The target is a PadR family transcriptional regulator from the DPANN group of archaea, and the sequence used here may cover only one domain. Its binding site joins a helical face, rich in tyrosines and basic residues, to neighbouring strands and a loop bearing aromatic side chains.

Target sequence: MENKKQNSRSRGRPEYSIIRERITDILYFNGPTHGYNIYKIYRELFGKVTARVIYYHLKKGLSKGIFKIAKIEKQKGEFSWGTEAEHIYYELTERATPAADPKIRNYIENIKQKKLESKEK

Starting design, a 90-residue minibinder: GKEKFGKKLLKEFRKRLQRFLEKNLQLLKLTYEEFFGLIMDIVYNKYLKIIDEYLEFESEEEEYEFKMEFFKKLEEIMKEVFKEAKRENQ

Predicted complex (target, then binder):
């Protein structure tokens, strides 16, 4: 006998985040990428999200060991507000547990197919 | 405290962004969305690092609320400065 929905307090607590779970799936199906791309994919699939929320959860995933930095590309010129003007690419660690949401898989496979068709020219 | 620190950072960000656009007028040909996409990684990564380096929070809730409010204001500044620069260079 299982009592399903005894507790619906999952929203609002930072320890579990549907947003971070979805970011995990995006990285899982896309492979390593940077925060702006994650934000675009997330926004297209799920609507209302701000970049600031995405970057917050990317940083939290790093501190929890779910994500790691795959590479850092330095940005030249006037963007450097000090020594830290960098594009950061994220990827999953072995501690990540992707939900493998079919909606995310299908969307990412679709954009990869469109990229292949573009390159055929 | 933390709020004064945030206000100082936002004031400095505004000045740096104004100077950046003055030196890179070609970026004003972009839409705001295109401009935002070019710089958001650099800006968010830098200021998240500064906040984490210089501030300590009593809870995850306090940290989240501070960061969301800070970046909301930062995004407003980005839009205001870009719009003003476009107007002045037409």
């Amino acid at each position: 006998m299982e009592n399903k929905k005894q507790n619906s307090r999952s929203r609002g607590r930072p320890e579990y985040s549907i947003i971070r779970e979805r970011i995990t799936d995006i990285l899982y199906f896309n492979g390593p990428t940077h925060g702006y791309n994650i934000y675009k994919i997330y926004r297209e699939l799920f609507g209302k999200v701000t970049a600031r929320v995405i970057y917050y959860h990317l940083k939290k995933g790093l501190s929890k060991g779910i994500f790691k930095i795959a590479k850092i590309e330095k940005q030249k010129g006037e963007f450097s507000w000090g020594t830290e003007a960098e594009h950061i690419y994220y990827e999953l660690t072995e501690r990540a547990t992707p939900a493998a949401d079919p909606k995310i898989r299908n969307y990412i496979e679709n954009i990869k197919q469109k990229k292949l068709e573009s390159k055929e020219k | 405290g933390k709020e004064k620190f945030g206000k100082k950072l936002l004031k400095e960000f505004r000045k740096r962004l104004q100077r950046f656009l003055e030196k890179n007028l070609q970026l004003l040909k972009l839409t705001y969305e295109e401009f935002f996409g070019l710089i958001m990684d650099i800006v968010y990564n830098k200021y998240l690092k500064i906040i984490d380096e210089y501030l300590e929070f009593e809870s995850e809730e306090e940290e989240y609320e501070f960061k969301m409010e800070f970046f909301k204001k930062l995004e407003e500044i980005m839009k205001e400065v870009f719009k003003e620069a476009k107007r002045e260079n037409q």

At the outset, binder helix 3 runs past target Tyr55 and His87, helix 4 lies against target Arg52 and Tyr56, and helix 1 meets the loop at target Phe79 and Trp81. All structures and outcomes here are computed, and none has been confirmed by experiment. Each candidate is compared with the working design, the best so far.

## Candidate 1: Tyr64Glu

Relative to the starting design, Tyr64Glu greatly weakens the predicted association. On helix 4, the tyrosine rests against target Tyr56. Glutamate keeps that contact and adds a hydrogen bond, but binder Lys67 leaves the same ring and binder Glu63 loses its salt bridge to target Lys60. In this background, the tyrosine may help position its neighbours. The starting design stays.

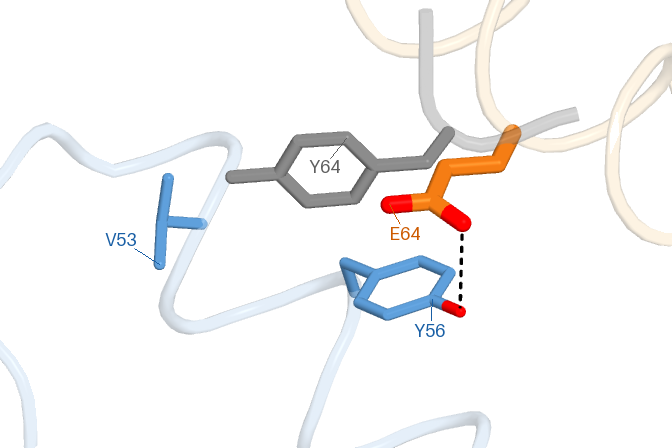
Tyr64Glu, with the old side chain in gray, the new one in orange, and target Val53 and Tyr56 in blue. Here and below, any dashes link polar atoms that lie close in one sampled model; a bond that most other predictions lack is treated as absent in the text.

## Candidate 2: Ile42Ser

Predicted affinity for the Ile42Ser variant goes up. The helix 3 isoleucine sits against target Gln75, Trp81 and Ala85, whereas serine hydrogen-bonds to the backbone of target Glu86. Binder Phe20 also picks up target Ser80. A small hydroxyl group probably suits this polar strand backbone better than a branched hydrocarbon does. Ile42Ser is carried forward.

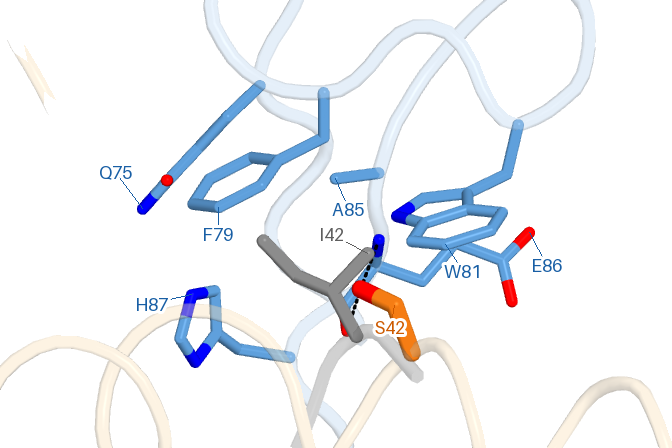
Ile42Ser beside target Gln75, Trp81, Ala85 and Glu86.

## Candidate 3: Phe71Tyr

Phe71Tyr appears to impair modelled binding. Either ring on helix 4 lies against target Arg52, but with tyrosine, binder Asp41 loses its hydrogen bond to target His87 and binder Leu48 parts from target Tyr55. Accommodating the hydroxyl may disturb how helix 3 sits. Phe71 stays.

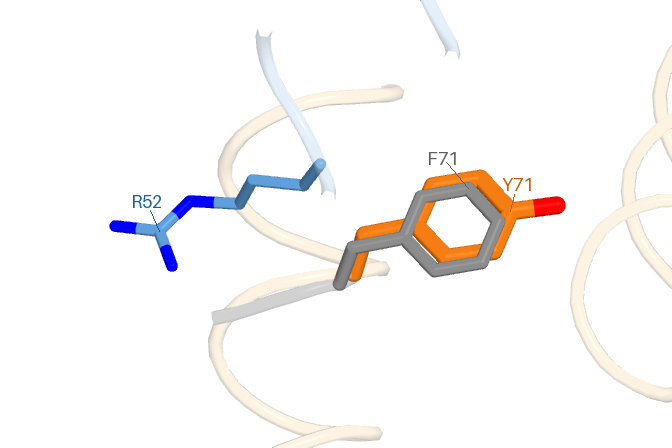
Phe71Tyr next to target Arg52.

## Candidate 4: Leu38Gln

For Leu38Gln, predicted affinity is essentially flat. The helix 3 leucine touches target Phe79, while glutamine finds no lasting partner. Binder Phe20 also leaves target Ser80, and binder Tyr44 loses its hydrogen bond to the backbone of target Arg52. These contacts seem to contribute little, and the working design is unchanged.

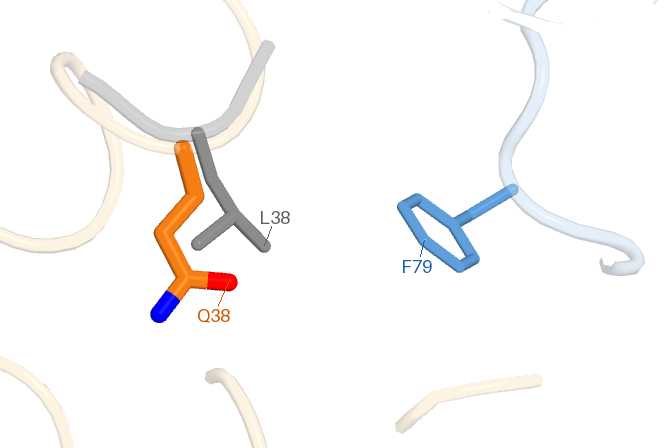
Leu38Gln with target Phe79.

## Candidate 5: Glu60Tyr

With Glu60Tyr, the binder is predicted to hold the target about as firmly. Glutamate on helix 4 only grazes target Pro14, Tyr56 and Lys60, and tyrosine settles against the proline. Elsewhere, gains such as a salt bridge from binder Arg16 to target Glu84 may offset losses such as the bond from binder Asp41 to target His87. Glu60 is retained.

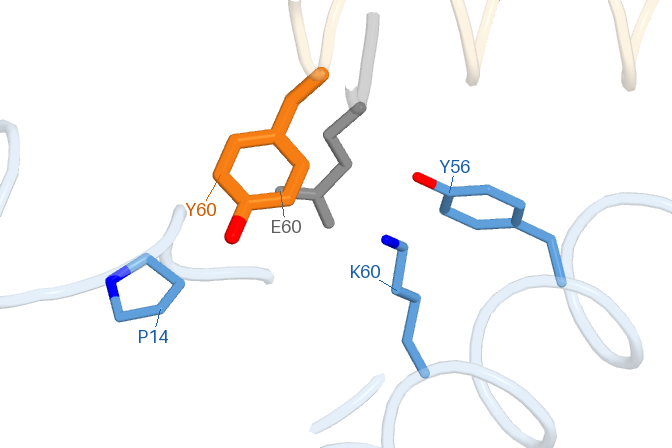
Glu60Tyr near target Pro14, Tyr56 and Lys60.

## Candidate 6: Phe71Met

The binder is modified by Phe71Met, and its computed affinity holds steady. Methionine preserves the contact with target Arg52 and also reaches Tyr56. Binder Asp41 loses hydrogen bonds to target Tyr55 and the Tyr36 backbone, while the backbone of binder Gly37 gains one to target His87. Taken with Phe71Tyr, this suggests that position 71 prefers a nonpolar side chain, aromatic or not. The substitution is not kept.

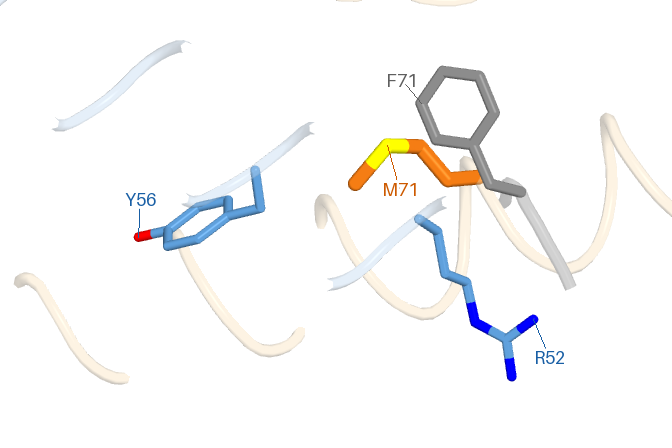
Phe71Met alongside target Arg52 and Tyr56.

## Candidate 7: Phe20Tyr

Relative to the working design, Phe20Tyr leaves the predicted association about the same. On helix 1, phenylalanine spans the target loop from Glu78 to Trp81, and tyrosine covers only Glu78 and Phe79. The extent of this contact seems to matter little. Phe20 remains.

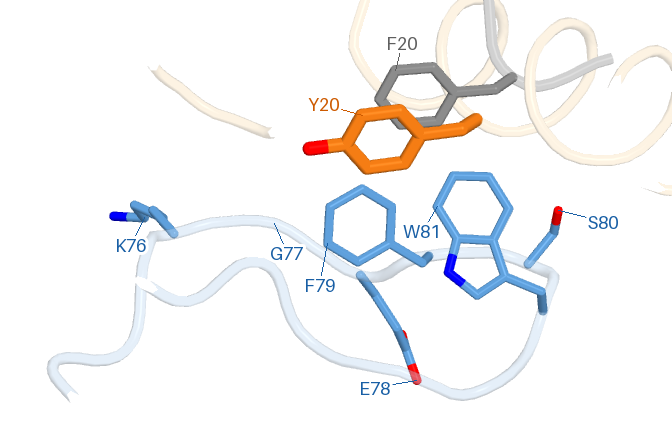
Phe20Tyr with target residues Lys76 through Trp81.

## Candidate 8: Glu63Lys

Predicted affinity for the Glu63Lys variant goes down. The helix 4 glutamate forms a salt bridge with target Lys60, but lysine makes no stable contact. The bridge from binder Asp52 to target Lys59 also goes, as does some packing on target Tyr55 and Tyr56, although binder Asn45 gains a hydrogen bond to that lysine. Repulsion from this basic patch is a likely cause. Glu63 stays.

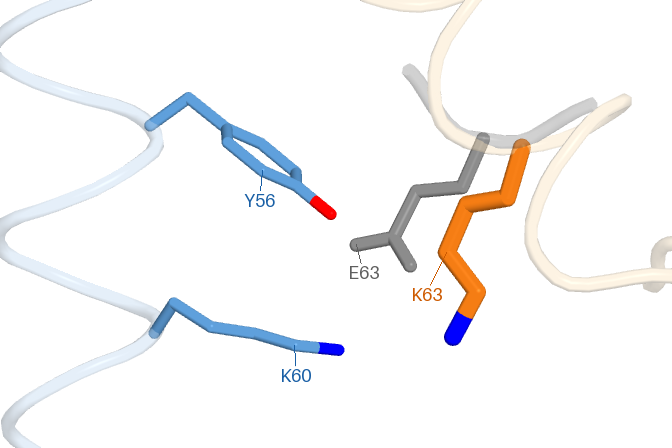
Glu63Lys near target Tyr56 and Lys60.

## Candidate 9: Asp52Thr

Asp52Thr is predicted to impair binding. Aspartate on helix 3 pairs with target Lys59, while neutral threonine has no consistent partner. Binder Leu48 comes off target Tyr55, and binder Ile39 meets target Trp81. As with Glu63Lys, the result suggests that the target's lysines favor acidic partners. Asp52 is retained.

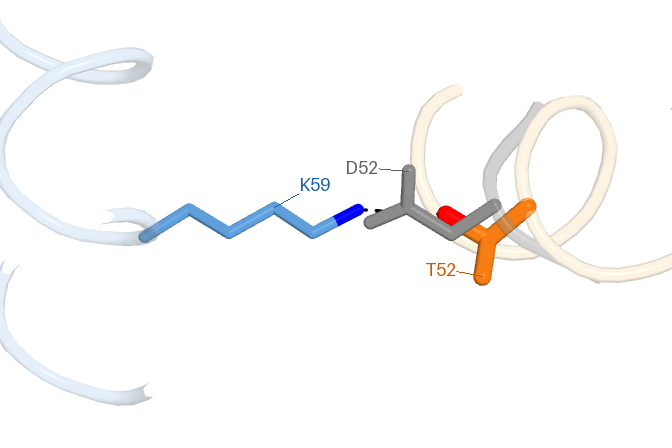
Asp52Thr with target Lys59.

## Candidate 10: Tyr44Arg

For Tyr44Arg, predicted affinity is sharply down. The helix 3 tyrosine nestles among target Ala51, Arg52 and Tyr55 and hydrogen-bonds to the Arg52 backbone. The arginine variant cannot be placed reliably on the target, so its contacts are unknown. Losing the ring and bringing positive charge near target Arg52 could both contribute. Tyr44 stays.

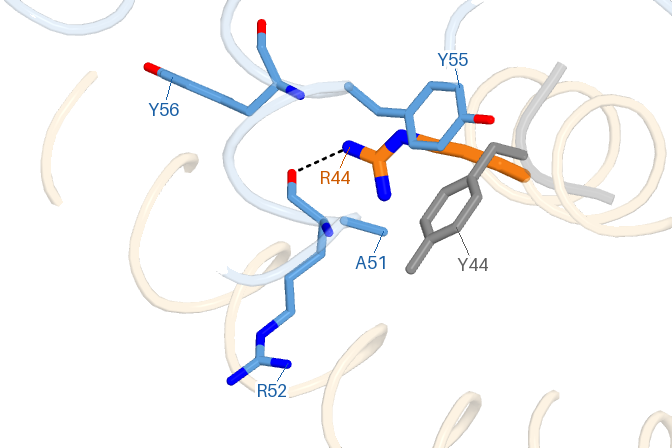
Tyr44Arg with target Ala51, Arg52, Tyr55 and Tyr56.

## Candidate 11: Phe36Trp

With Phe36Trp, the binder is expected to hold the target about as firmly. Phenylalanine on helix 3 contacts target Tyr36, Tyr39 and Ala51, and tryptophan keeps all but Tyr39. Binder Tyr44 again loses its bond to the target Arg52 backbone at no evident cost. The larger ring seems to fit without adding anything, and it is not carried forward.

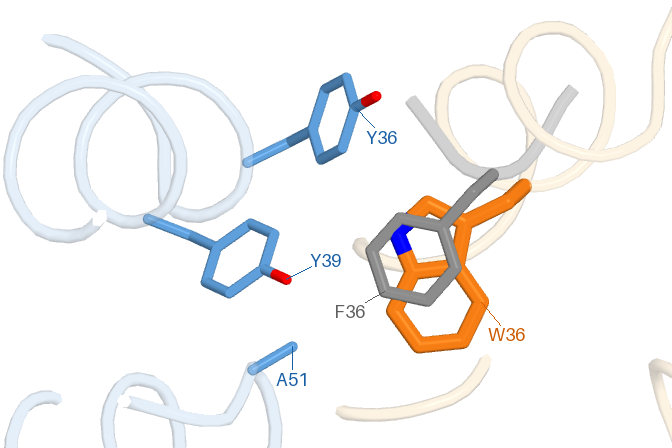
Phe36Trp beside target Tyr36, Tyr39 and Ala51.

## Candidate 12: Tyr44Ile

When the binder is modified by Tyr44Ile, its computed affinity falls. Isoleucine touches target Tyr55 but gives up the tyrosine's contacts with Ala51 and Arg52. Binder Asp41 and Leu48 also stop packing against target Tyr55. The penalty is milder than with arginine, suggesting that a compact nonpolar group partly replaces the broad ring. The working design keeps Tyr44.

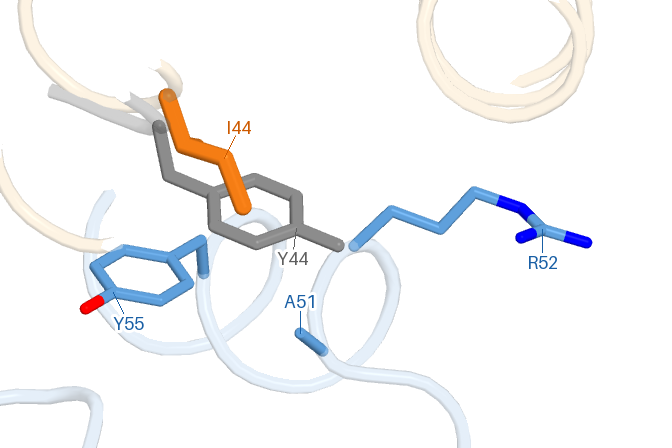
Tyr44Ile with target Ala51, Arg52 and Tyr55.

## Candidate 13: Met40Ala

Relative to the working design, Met40Ala strengthens the predicted association. This helix 3 methionine, well packed in the starting design, only brushes target Tyr55 in the Ile42Ser background. Alanine sits against that ring, perhaps because a short side chain lets the helix approach more easily. The gain comes even though binder Phe20 leaves target Ser80 and binder Tyr44 loses its hydrogen bond. Met40Ala joins Ile42Ser in the working design.

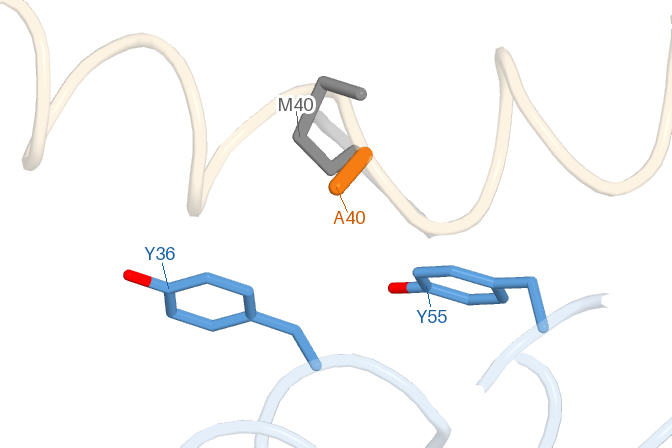
Met40Ala near target Tyr36 and Tyr55.

## Candidate 14: Phe20Tyr

Predicted affinity for the Phe20Tyr variant stays about the same in the Met40Ala/Ile42Ser background. Phenylalanine now rests on target Phe79 and Trp81, while tyrosine merely skims Thr83 and Glu84. Once more, the exact placement of this ring along the loop seems unimportant. Phe20 remains.

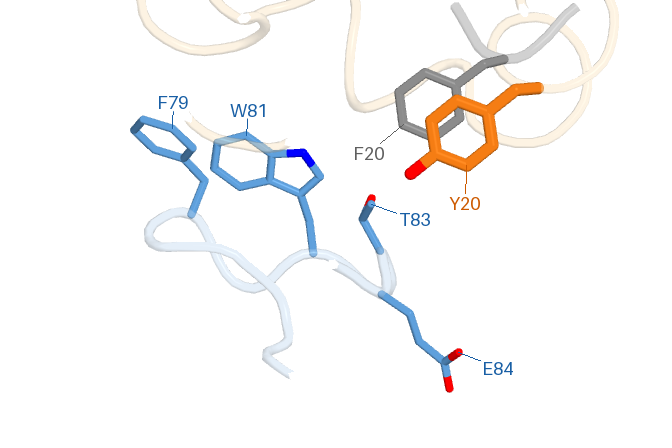
Phe20Tyr with target Phe79, Trp81, Thr83 and Glu84.

## Candidate 15: Tyr64Glu

Tyr64Glu appears to have little effect on modelled binding in this background, in contrast to its large cost in the starting design. Both side chains contact target Tyr56. Binder Asp52 loses packing against target Lys59, but the earlier losses at binder Glu63 and Lys67 do not recur. The altered helix 3 may make the interface less dependent on this tyrosine. The working design is unchanged.

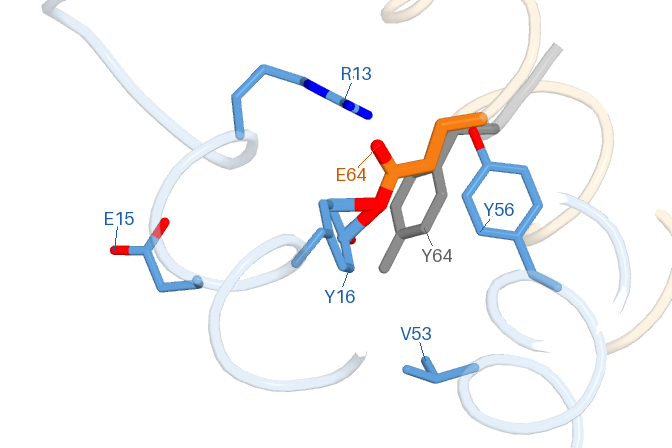
Tyr64Glu with target Arg13, Glu15, Tyr16, Val53 and Tyr56.

## Candidate 16: Asn45Tyr

For Asn45Tyr, predicted affinity is up. Asparagine on helix 3 touches target Ile88, and tyrosine extends that contact to Lys59 and Ile69. The ring probably covers a nonpolar patch formed by the isoleucines and the lysine's carbon chain. Among other changes, binder Leu27 meets target Trp81, and target His87 hydrogen-bonds to the backbone of binder Gly37 in place of binder Asp41. Asn45Tyr is carried forward.

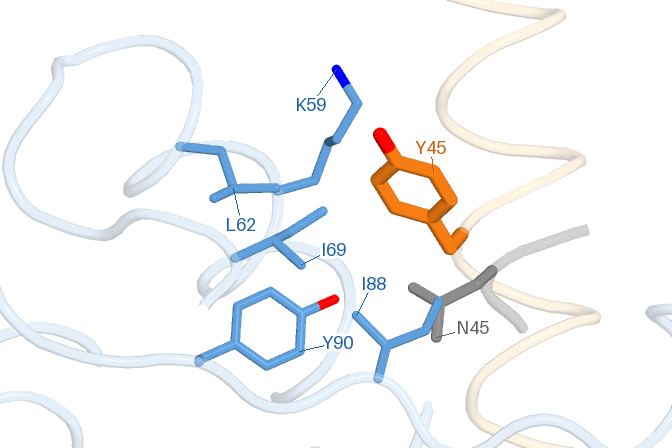
Asn45Tyr among target Lys59, Leu62, Ile69, Ile88 and Tyr90.

## Candidate 17: Ala40Tyr

With Ala40Tyr, the binder is predicted to hold the target less firmly. Tyrosine keeps alanine's contact with target Tyr55 and adds Ala51, but the binder shifts on the site. Helix 1 makes new contacts with the target loop, while binder Asp41 loses its hydrogen bond to target His34. Together with Met40Ala, this points to a preference for little bulk here. Ala40 stays.

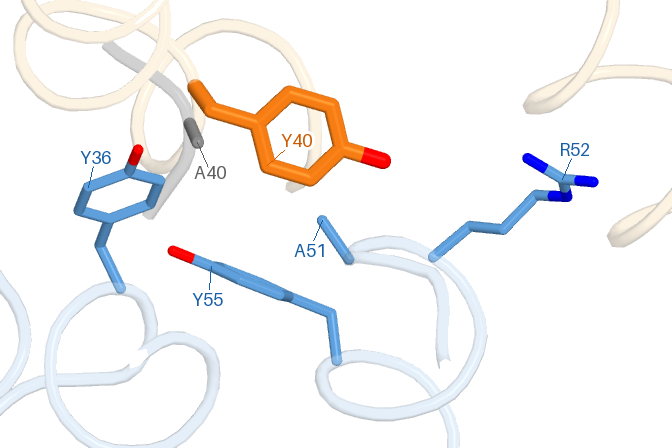
Ala40Tyr beside target Tyr36, Ala51, Arg52 and Tyr55.

## Candidate 18: Leu27Arg

The binder is modified by Leu27Arg, and its computed affinity holds steady. Either side chain on helix 2 lies against target Trp81, plausibly because a tryptophan ring can accept both hydrocarbon and cationic partners. Binder Leu30 and Phe35 gain contacts with the target loop, while binder Leu38 leaves target Gln75. Leu27 is retained.

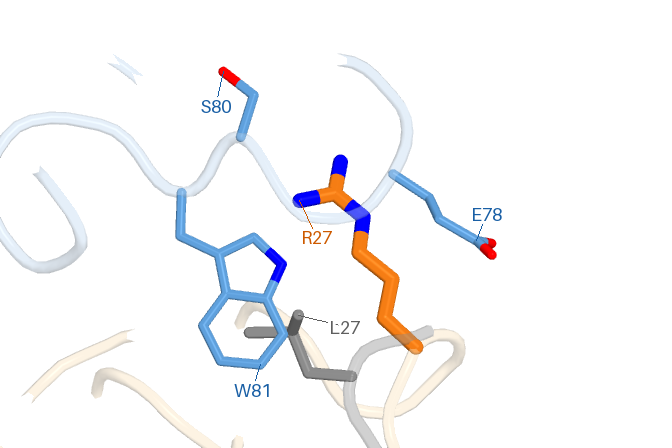
Leu27Arg near target Glu78, Ser80 and Trp81.

## What the target wants from a binder

The highest-ranked design is Met40Ala/Ile42Ser/Asn45Tyr. It is predicted to bind far better than the starting design, and its interface is modelled with confidence.

Final sequence: GKEKFGKKLLKEFRKRLQRFLEKNLQLLKLTYEEFFGLIADSVYYKYLKIIDEYLEFESEEEEYEFKMEFFKKLEEIMKEVFKEAKRENQ

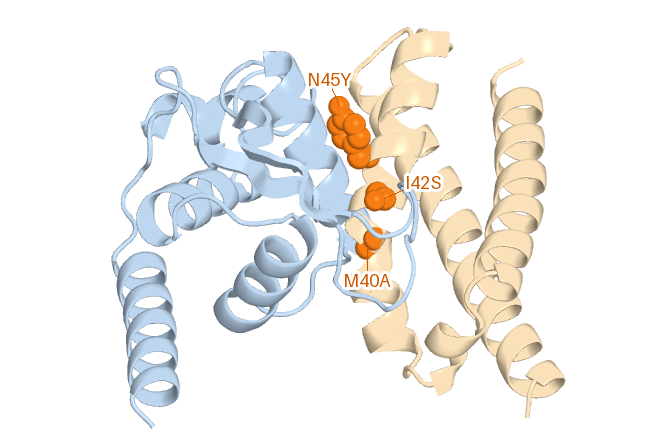
The whole final complex, with the target in pale blue, the binder in pale orange and the Met40Ala/Ile42Ser/Asn45Tyr side chains as orange spheres.

The predictions favor a binder whose helix 3 matches the site in both size and polarity. That means a small side chain at position 40 against target Tyr55, and a small hydrogen-bonding one at 42 for the target backbone at Thr83 and Glu86. Tyrosine is favored at 44, against target Arg52 and Tyr55, and at 45, over target Lys59, Ile69 and Ile88. Binder Asp41 hydrogen-bonds to target His34, Tyr55 and nearby backbone, although no candidate tests it directly.

Around this core, the predictions favor acidic residues at binder positions 52 and 63, facing target Lys59 and Lys60, and a nonpolar one at 71 against target Arg52. Tyrosine is the safer choice at binder position 64, where the cost of glutamate depends on the background. Binder positions 20, 27, 36, 38 and 60 tolerate the substitutions tried.

The changes to avoid, by these predictions, are bulk at position 40, loss of the ring at 44, loss of negative charge at 52, charge reversal at 63 and an added hydroxyl at 71.